Interface mutations in a nanobody designed against a stress-response A/B barrel protein

The target is a stress-response A/B barrel domain-containing protein from Neocallimastigaceae.

Target sequence: MAILHTIIFKAKADVKQEEVEKVLKALGDLGKVIPNLSNYKCGTNFSDRSKGFTHSFQVEVPDKDALQVYQVHPEHVRVRDTMLKPIAEDLLCIDYEF

Starting nanobody and first reference, numbered sequentially: DVQLVESGGGLVQPGGSLRLSCAASGRTSSIKVMGWFRQAPGKEREFVVAILKNYIFGDAVSLEGRFTISRDNAKNTVYLQINSLRPEDTAVYYCASLLEGSGFFDSLYWDKLYWGQGTLVTVSS

This is the structural model for those sequences.
């Protein structure tokens, strides 16, 4: 069963949209170096029922082991820790099989 | 806890090949990931390749497929076959492992790895 990995996050109030977009691009570019990622999507939220969450990104992986490879991959860890975490006030992760 | 012992380094000519070994002992049934890093003179330690279950992952673009990881579960040993060696491959090669149970999201960081002491590979004519 394939997995949809979804992150929903709240960008810090003082971070400009263009900086968030650079982070979202870097996350999408991980598909160039991390195997078995597909169908990356990201965007800026426009709903008013989002509890203040501002952005989301998602990617598909073929199974739970591939998700773990993504999670531990040094390039993902670098982008997450040096780019995403500094701009995110809060973050939710939802993973499900489809 | 896990102890890792690398071997197989040495002096080799450009275009040659080497096979590095990393033998694990201790709590080997808890190992989730095994892999290889290297540190060239004057540079930071960099990721080379790793194996998790049936998945192999690494910096394939930079390495051009010259590095192959394999595993012998009966010996709790991983190997790194390095082909078509170039002078820029000169480095200390480190084996690393990440244990199951430390697979919680925050404990999957590479800074929580068990490390071997390294084996030197020198590529020169």
């Amino acid at each position: 069963m394939a997995i949809l990995h979804t992150i929903i996050f709240k960008a810090k109030a003082d971070v400009k949209q263009e900086e968030v977009e650079k982070v979202l691009k870097a996350l999408g570019d991980l598909g160039k170096v991390i195997p078995n990622l597909s169908n990356y999507k990201c965007g800026t939220n426009f709903s008013d029922r989002s509890k203040g969450f501002t952005h989301s990104f998602q990617v598909e992986v073929p199974d739970k082991d591939a998700l773990q490879v993504y999670q531990v991959h040094p390039e993902h860890v670098r982008v997450r820790d040096t780019m995403l975490k500094p701009i995110a006030e809060d973050l939710l992760c939802i993973d499900y099989e489809f | 806890d896990v102890q890792l012992v690398e071997s197989g380094g040495g002096l080799v000519q450009p275009g040659g090949s080497l096979r590095l070994s990393c033998a694990a002992s201790g709590r080997t049934s808890s190992i989730k990931v095994m892999g290889w890093f290297r540190q060239a003179p004057g540079k930071e330690r960099e990721f080379v390749v790793a194996i998790l279950k049936n998945y192999i992952f690494g910096d394939a673009v930079s390495l051009e497929g010259r590095f192959t990881i394999s595993r012998d579960n009966a010996k709790n040993t991983v190997y790194l076959q390095i082909n078509s060696l170039r002078p820029e491959d000169t480095a200390v090669y480190y084996c690393a492992s990440l244990l199951e149970g430390s697979g919680f999201f925050d404990s999957l960081y590479w800074d929580k790895l068990y490390w071997g002491q390294g084996t030197l590979v020198t590529v020169s004519s």

All structures and mutational effects described here are computed rather than measured.

The first mutant is L52I/F105N. Binder Leu52, in CDR2, rests against target Asp65, Gln68 and Val69, and Phe105, in CDR3, against target Gln71 and Arg80. Carrying both mutations, the binder is predicted to bind far worse than the reference. No reliable pose emerges, and either the altered branching or the lost ring could be responsible.

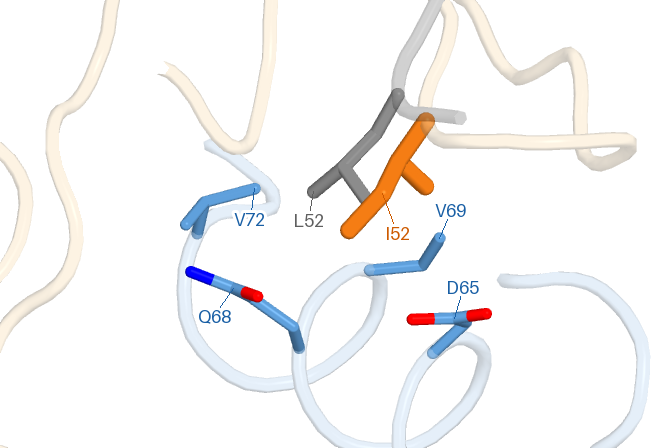
L52I beside target Asp65, Gln68, Val69 and Val72, with the old side chain gray, the new one orange and the target blue. The close-ups each come from a single predicted structure, whose polar contacts are dashed; only those that persist from model to model count as bonds in the text.

Y55G/Y109W changes Tyr55, which hydrogen-bonds to target Asp63 and lies against Asp65, Ala66 and Val69, and Tyr109, which contacts target Val77. This variant is expected to bind much less tightly than the reference. Its placement is uncertain, plausibly because glycine supplies neither packing surface nor a hydroxyl.

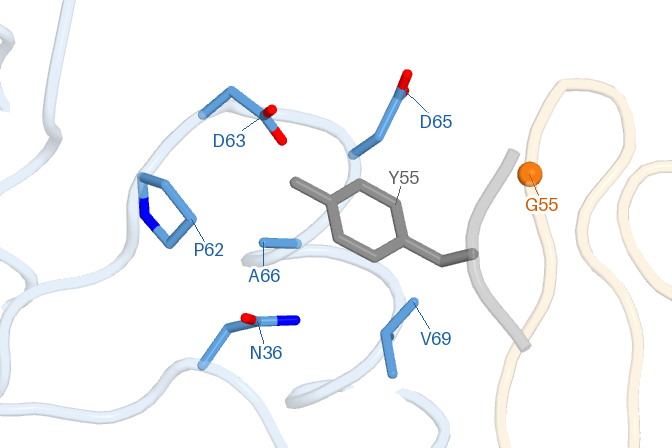
Y55G, overlaid on the reference pose, near target Asp63, Asp65, Ala66 and Val69.

Y55F/F57T removes only the hydroxyl from Tyr55 and replaces Phe57, the CDR2 ring touching target Pro35, Val69, Val72 and His73. Against the target, this form performs far worse than the reference in the prediction. It finds no convincing pose, perhaps for want of both a hydrogen bond and hydrophobic cover.

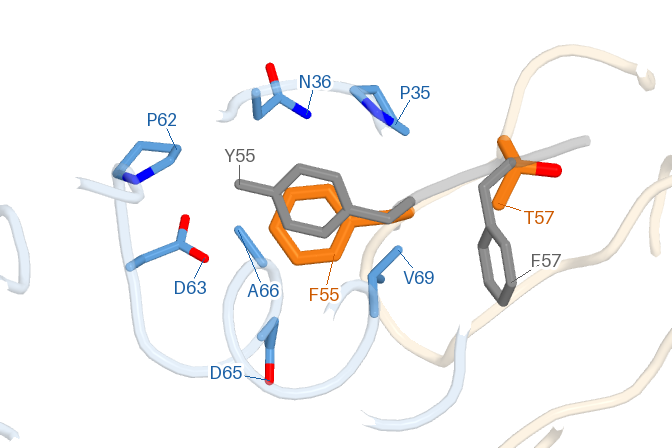
Y55F/F57T, overlaid on the reference pose, near target Pro35, Asp63 and Val69.

G58L/W110M alters Gly58, which has no persistent target contact, and Trp110, which sits on target Pro74. The modelled mutant engages the target much less strongly than the reference. Its pose is unresolved; methionine may replace a ring against proline poorly, or leucine may strain CDR2.

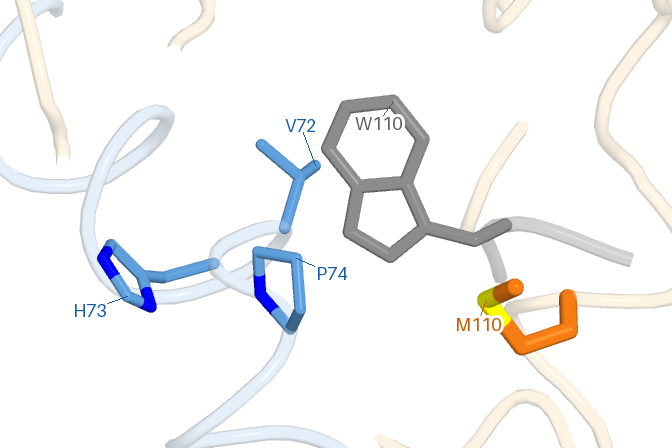
W110M near target Val72, His73 and Pro74.

L52I/W110R revisits Leu52, on the target's Asp65–Val69 stretch, and Trp110, on its Pro74. With these mutations, predicted binding is far worse than for the reference. No dependable complex forms, and a charged arginine would seem ill suited to the nonpolar proline.

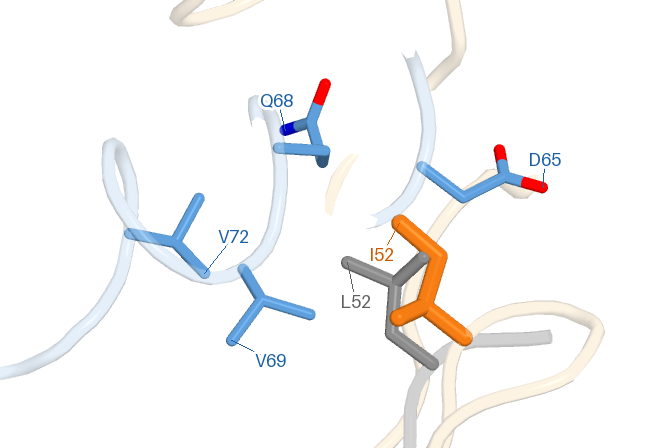
L52I beside target Asp65, Gln68, Val69 and Val72.

L52Y/Y55F changes two residues that share target Asp65 and Val69. The variant is computed to bind much less tightly than the reference. It cannot be placed with confidence, possibly because a ring crowds position 52 while the hydrogen bond to target Asp63 disappears.

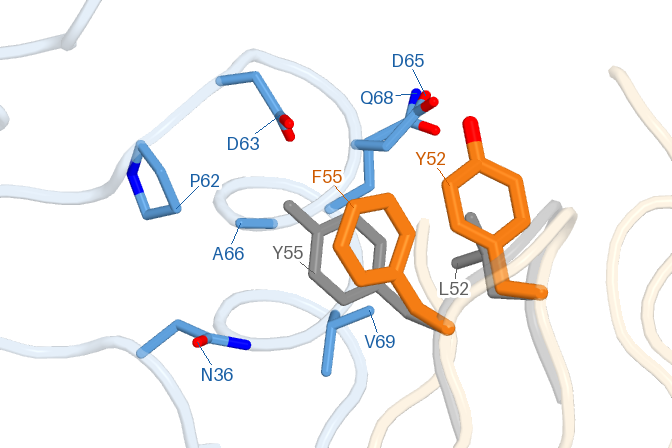
L52Y/Y55F, overlaid on the reference pose, near target Asp63, Asp65, Gln68 and Val69.

K53L/F57L replaces Lys53, which forms a salt bridge with target Asp65, and Phe57, on the target patch around Val69. This form is expected to perform far worse than the reference. No clear pose results; leucine cannot pair with a carboxylate and probably covers less than phenylalanine.

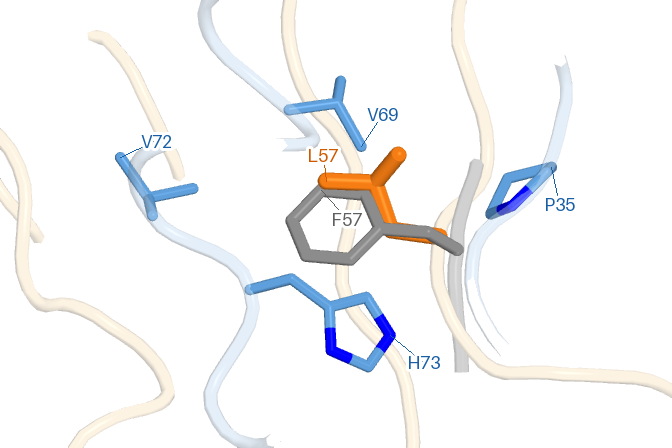
F57L, overlaid on the reference pose, near target Pro35, Val69, Val72 and His73.

F104Y/F105N alters Phe104, which lacks a stable target contact, and Phe105, on target Gln71 and Arg80. The mutant is predicted to engage the target more strongly and becomes the reference. Tyr104 meets target Lys64 and Gln68, Asn105 only grazes Gln71 and Asp95, and binder Tyr109 leaves target Val77. More polar side chains may suit this polar surface. Since F105N is tolerated here, L52I becomes the likelier cause of the first mutant's decline.

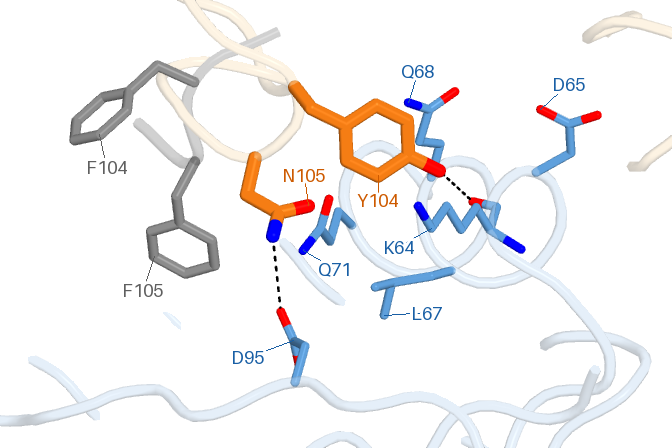
F104Y/F105N, with the old binder overlaid on the new pose, near target Lys64, Gln68, Gln71 and Asp95.

L108S/Y109P changes Leu108, which brushes target Gln71, and Tyr109, now hydrogen-bonded to target Lys85. Carrying this pair, the binder is predicted to bind like the reference, which is retained. Ser108 lightly touches target Val77 and Arg80, while Pro109 settles on Val72 and Val77, perhaps trading a polar contact for comparable nonpolar packing.

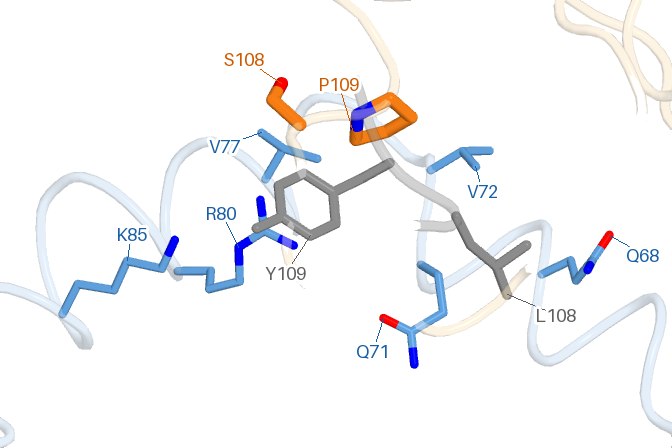
L108S/Y109P near target Gln71, Val72, Val77, Arg80 and Lys85.

F57V/L98M replaces Phe57, still on its patch, and Leu98, a CDR3 residue against target Val72. The variant is expected to bind much less tightly than the reference. It has no trustworthy pose, and valine, like threonine and leucine, may be too small for position 57.

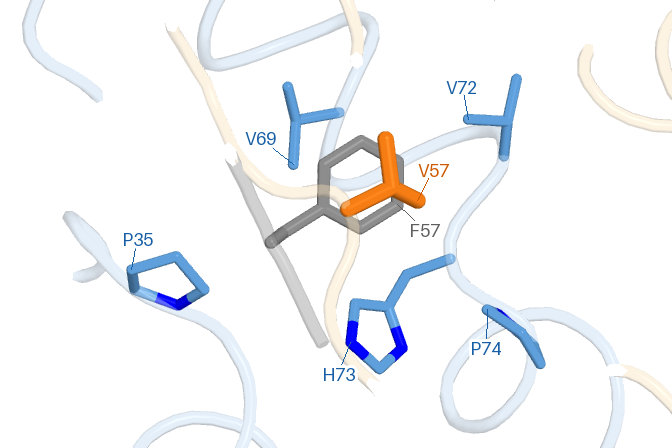
F57V near target Pro35, Val69, Val72 and His73.

F57W/W110M enlarges that same ring and replaces Trp110, which now lies on target Val72. In the model, this form performs far worse than the reference. Trp57 keeps the same partners, but Met110 has no lasting contact and the binder shifts. Extra bulk at 57 or lost packing at 110 could explain this.

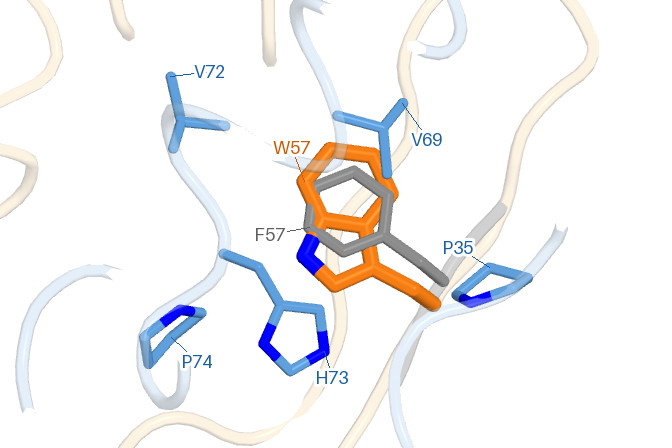
F57W near target Pro35, Val69, Val72 and His73.

N54K/L108Q changes Asn54, which makes no consistent target contact, and Leu108, at the edge of target Gln71. The mutant is computed to engage the target more strongly and becomes the reference. Lys54 forms a salt bridge with target Asp63, while Gln108 stays clear. Binder Asp106 gains a salt bridge, packing and a backbone hydrogen bond with target Arg80, although binder Lys32 loses its packing on target Gln68. The added charge pairs are a plausible source of the gain.

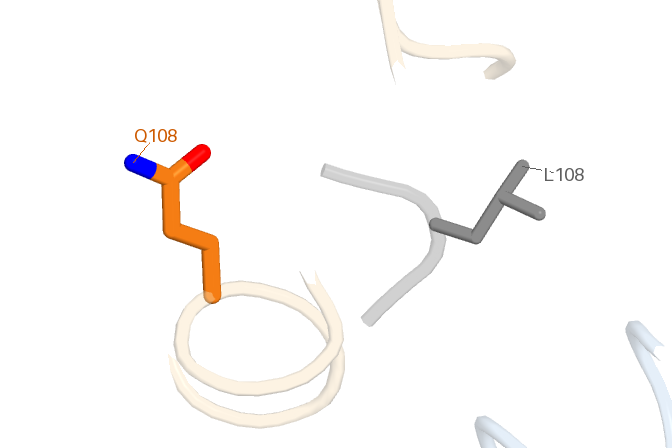
L108Q, with the old binder overlaid on the new pose and no target residue close enough to draw.

K32L/Q108N replaces Lys32, a CDR1 residue hydrogen-bonded to target Gln68, and the noncontacting Gln108. With both mutations, the binder is predicted to bind better, and it becomes the reference. Leu32 just reaches target Gln68 and Val72, and Asn108 remains free. Binder Lys53 regains its salt bridge to target Asp65, and Tyr109 hydrogen-bonds to the target's Val72 backbone. Meanwhile, Leu52 leaves target Asp65, and Asp106 loses its salt bridge and packing with target Arg80. Any benefit appears indirect.

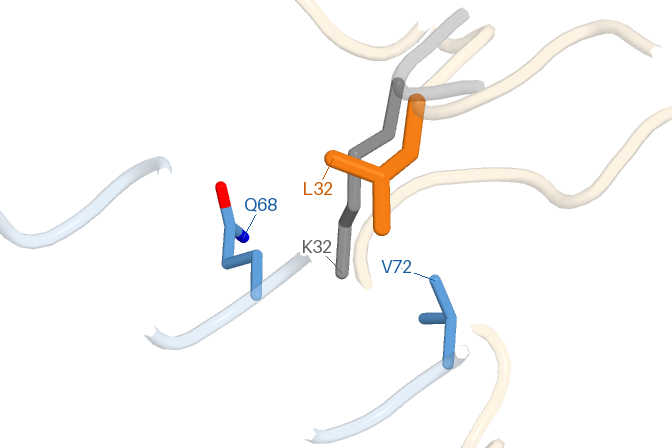
K32L near target Gln68 and Val72.

L52I/L98G alters Leu52, on target Gln68 and Val69, and Leu98, on target Val72. This variant is expected to bind much less tightly than the reference. Ile52 keeps its partners, but Gly98 has none. Despite gains elsewhere, including a hydrogen bond from Trp110 to the target's Val72 backbone, the Lys53 salt bridge and Tyr109's hydrogen bond and packing on target Val77 are lost. A cavity at 98 may unsettle the interface, though isoleucine may also contribute.

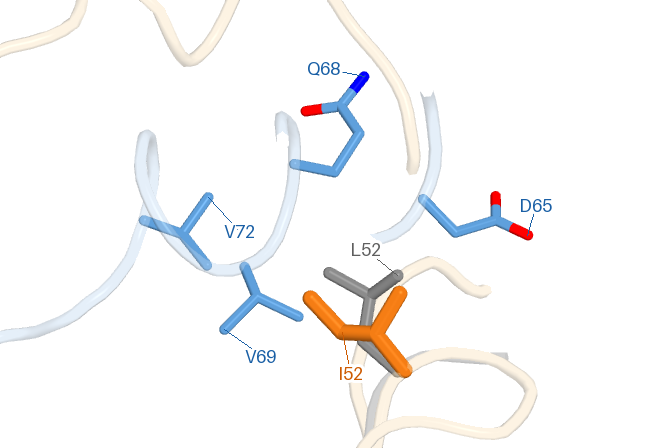
L52I beside target Asp65, Gln68, Val69 and Val72.

K53G/D106A removes Lys53, paired with target Asp65, and the side chain of Asp106, whose backbone bonds to target Arg80. Against the target, this form's predicted performance is worse than that of the reference. Ala106 preserves the backbone bond, whereas Gly53 scarcely reaches target Asp65. The missing salt bridge probably outweighs new packing by binder Leu32, Leu52 and Tyr55.

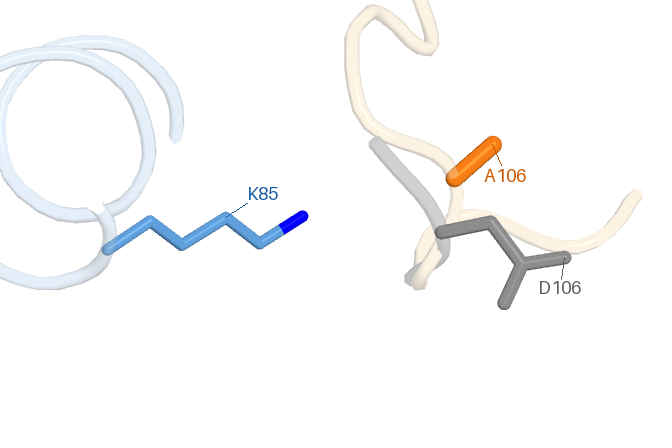
D106A near target Lys85.

L52Y/Y104W enlarges Leu52, on target Gln68 and Val69, and Tyr104, now on target Gln71 and Val72. The modelled mutant engages the target much less strongly than the reference. Tyr52 adds a hydrogen bond to target Asp65, but Trp104 only skims Gln71, His76 and Arg80, and binder Tyr55 no longer packs against target Asp63. The larger rings may disturb a close fit.

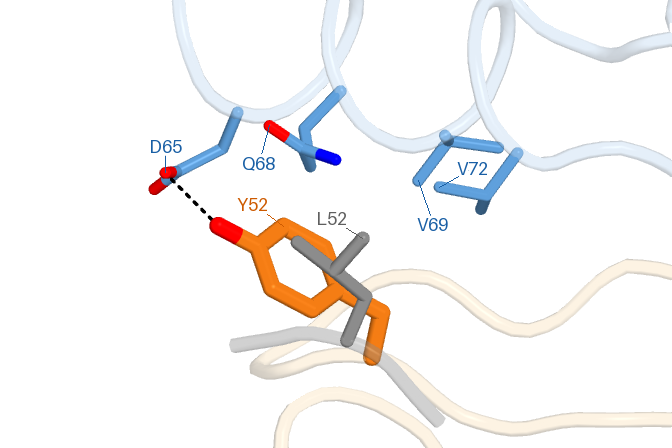
L52Y beside target Asp65, Gln68, Val69 and Val72.

The best design carries K32L/N54K/F104Y/F105N/L108N. It has a confidently modelled interface and is predicted to bind far better than the starting nanobody.

Final sequence: DVQLVESGGGLVQPGGSLRLSCAASGRTSSILVMGWFRQAPGKEREFVVAILKKYIFGDAVSLEGRFTISRDNAKNTVYLQINSLRPEDTAVYYCASLLEGSGYNDSNYWDKLYWGQGTLVTVSS

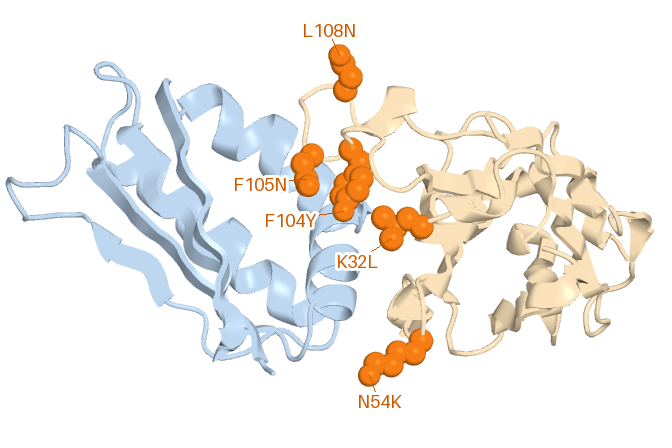
The final complex, with the target pale blue, the binder pale orange and side chains that differ from the start as orange spheres.

Because every mutant is a pair, individual preferences remain inferences. In CDR2, the predictions favor lysines at 53 and 54 facing target Asp65 and Asp63, and Tyr55, which combines packing with a hydrogen bond to target Asp63. They favor Leu52 and Phe57 around target Val69, and every mutant altering either fares far worse. Further along the target, Val72, Pro74 and Val77 appear to want nonpolar cover, supplied by binder Leu98, Tyr104, Tyr109 and Trp110, with framework Phe37 and Phe47 also on Pro74. Binder Asp106 holds target Arg80 through its backbone, while 105 and 108 accept small polar residues. The changes to avoid, on these predictions, are reshaping 52 or 57, removing the charge at 53 or the hydroxyl at 55, and giving up Leu98 or Trp110.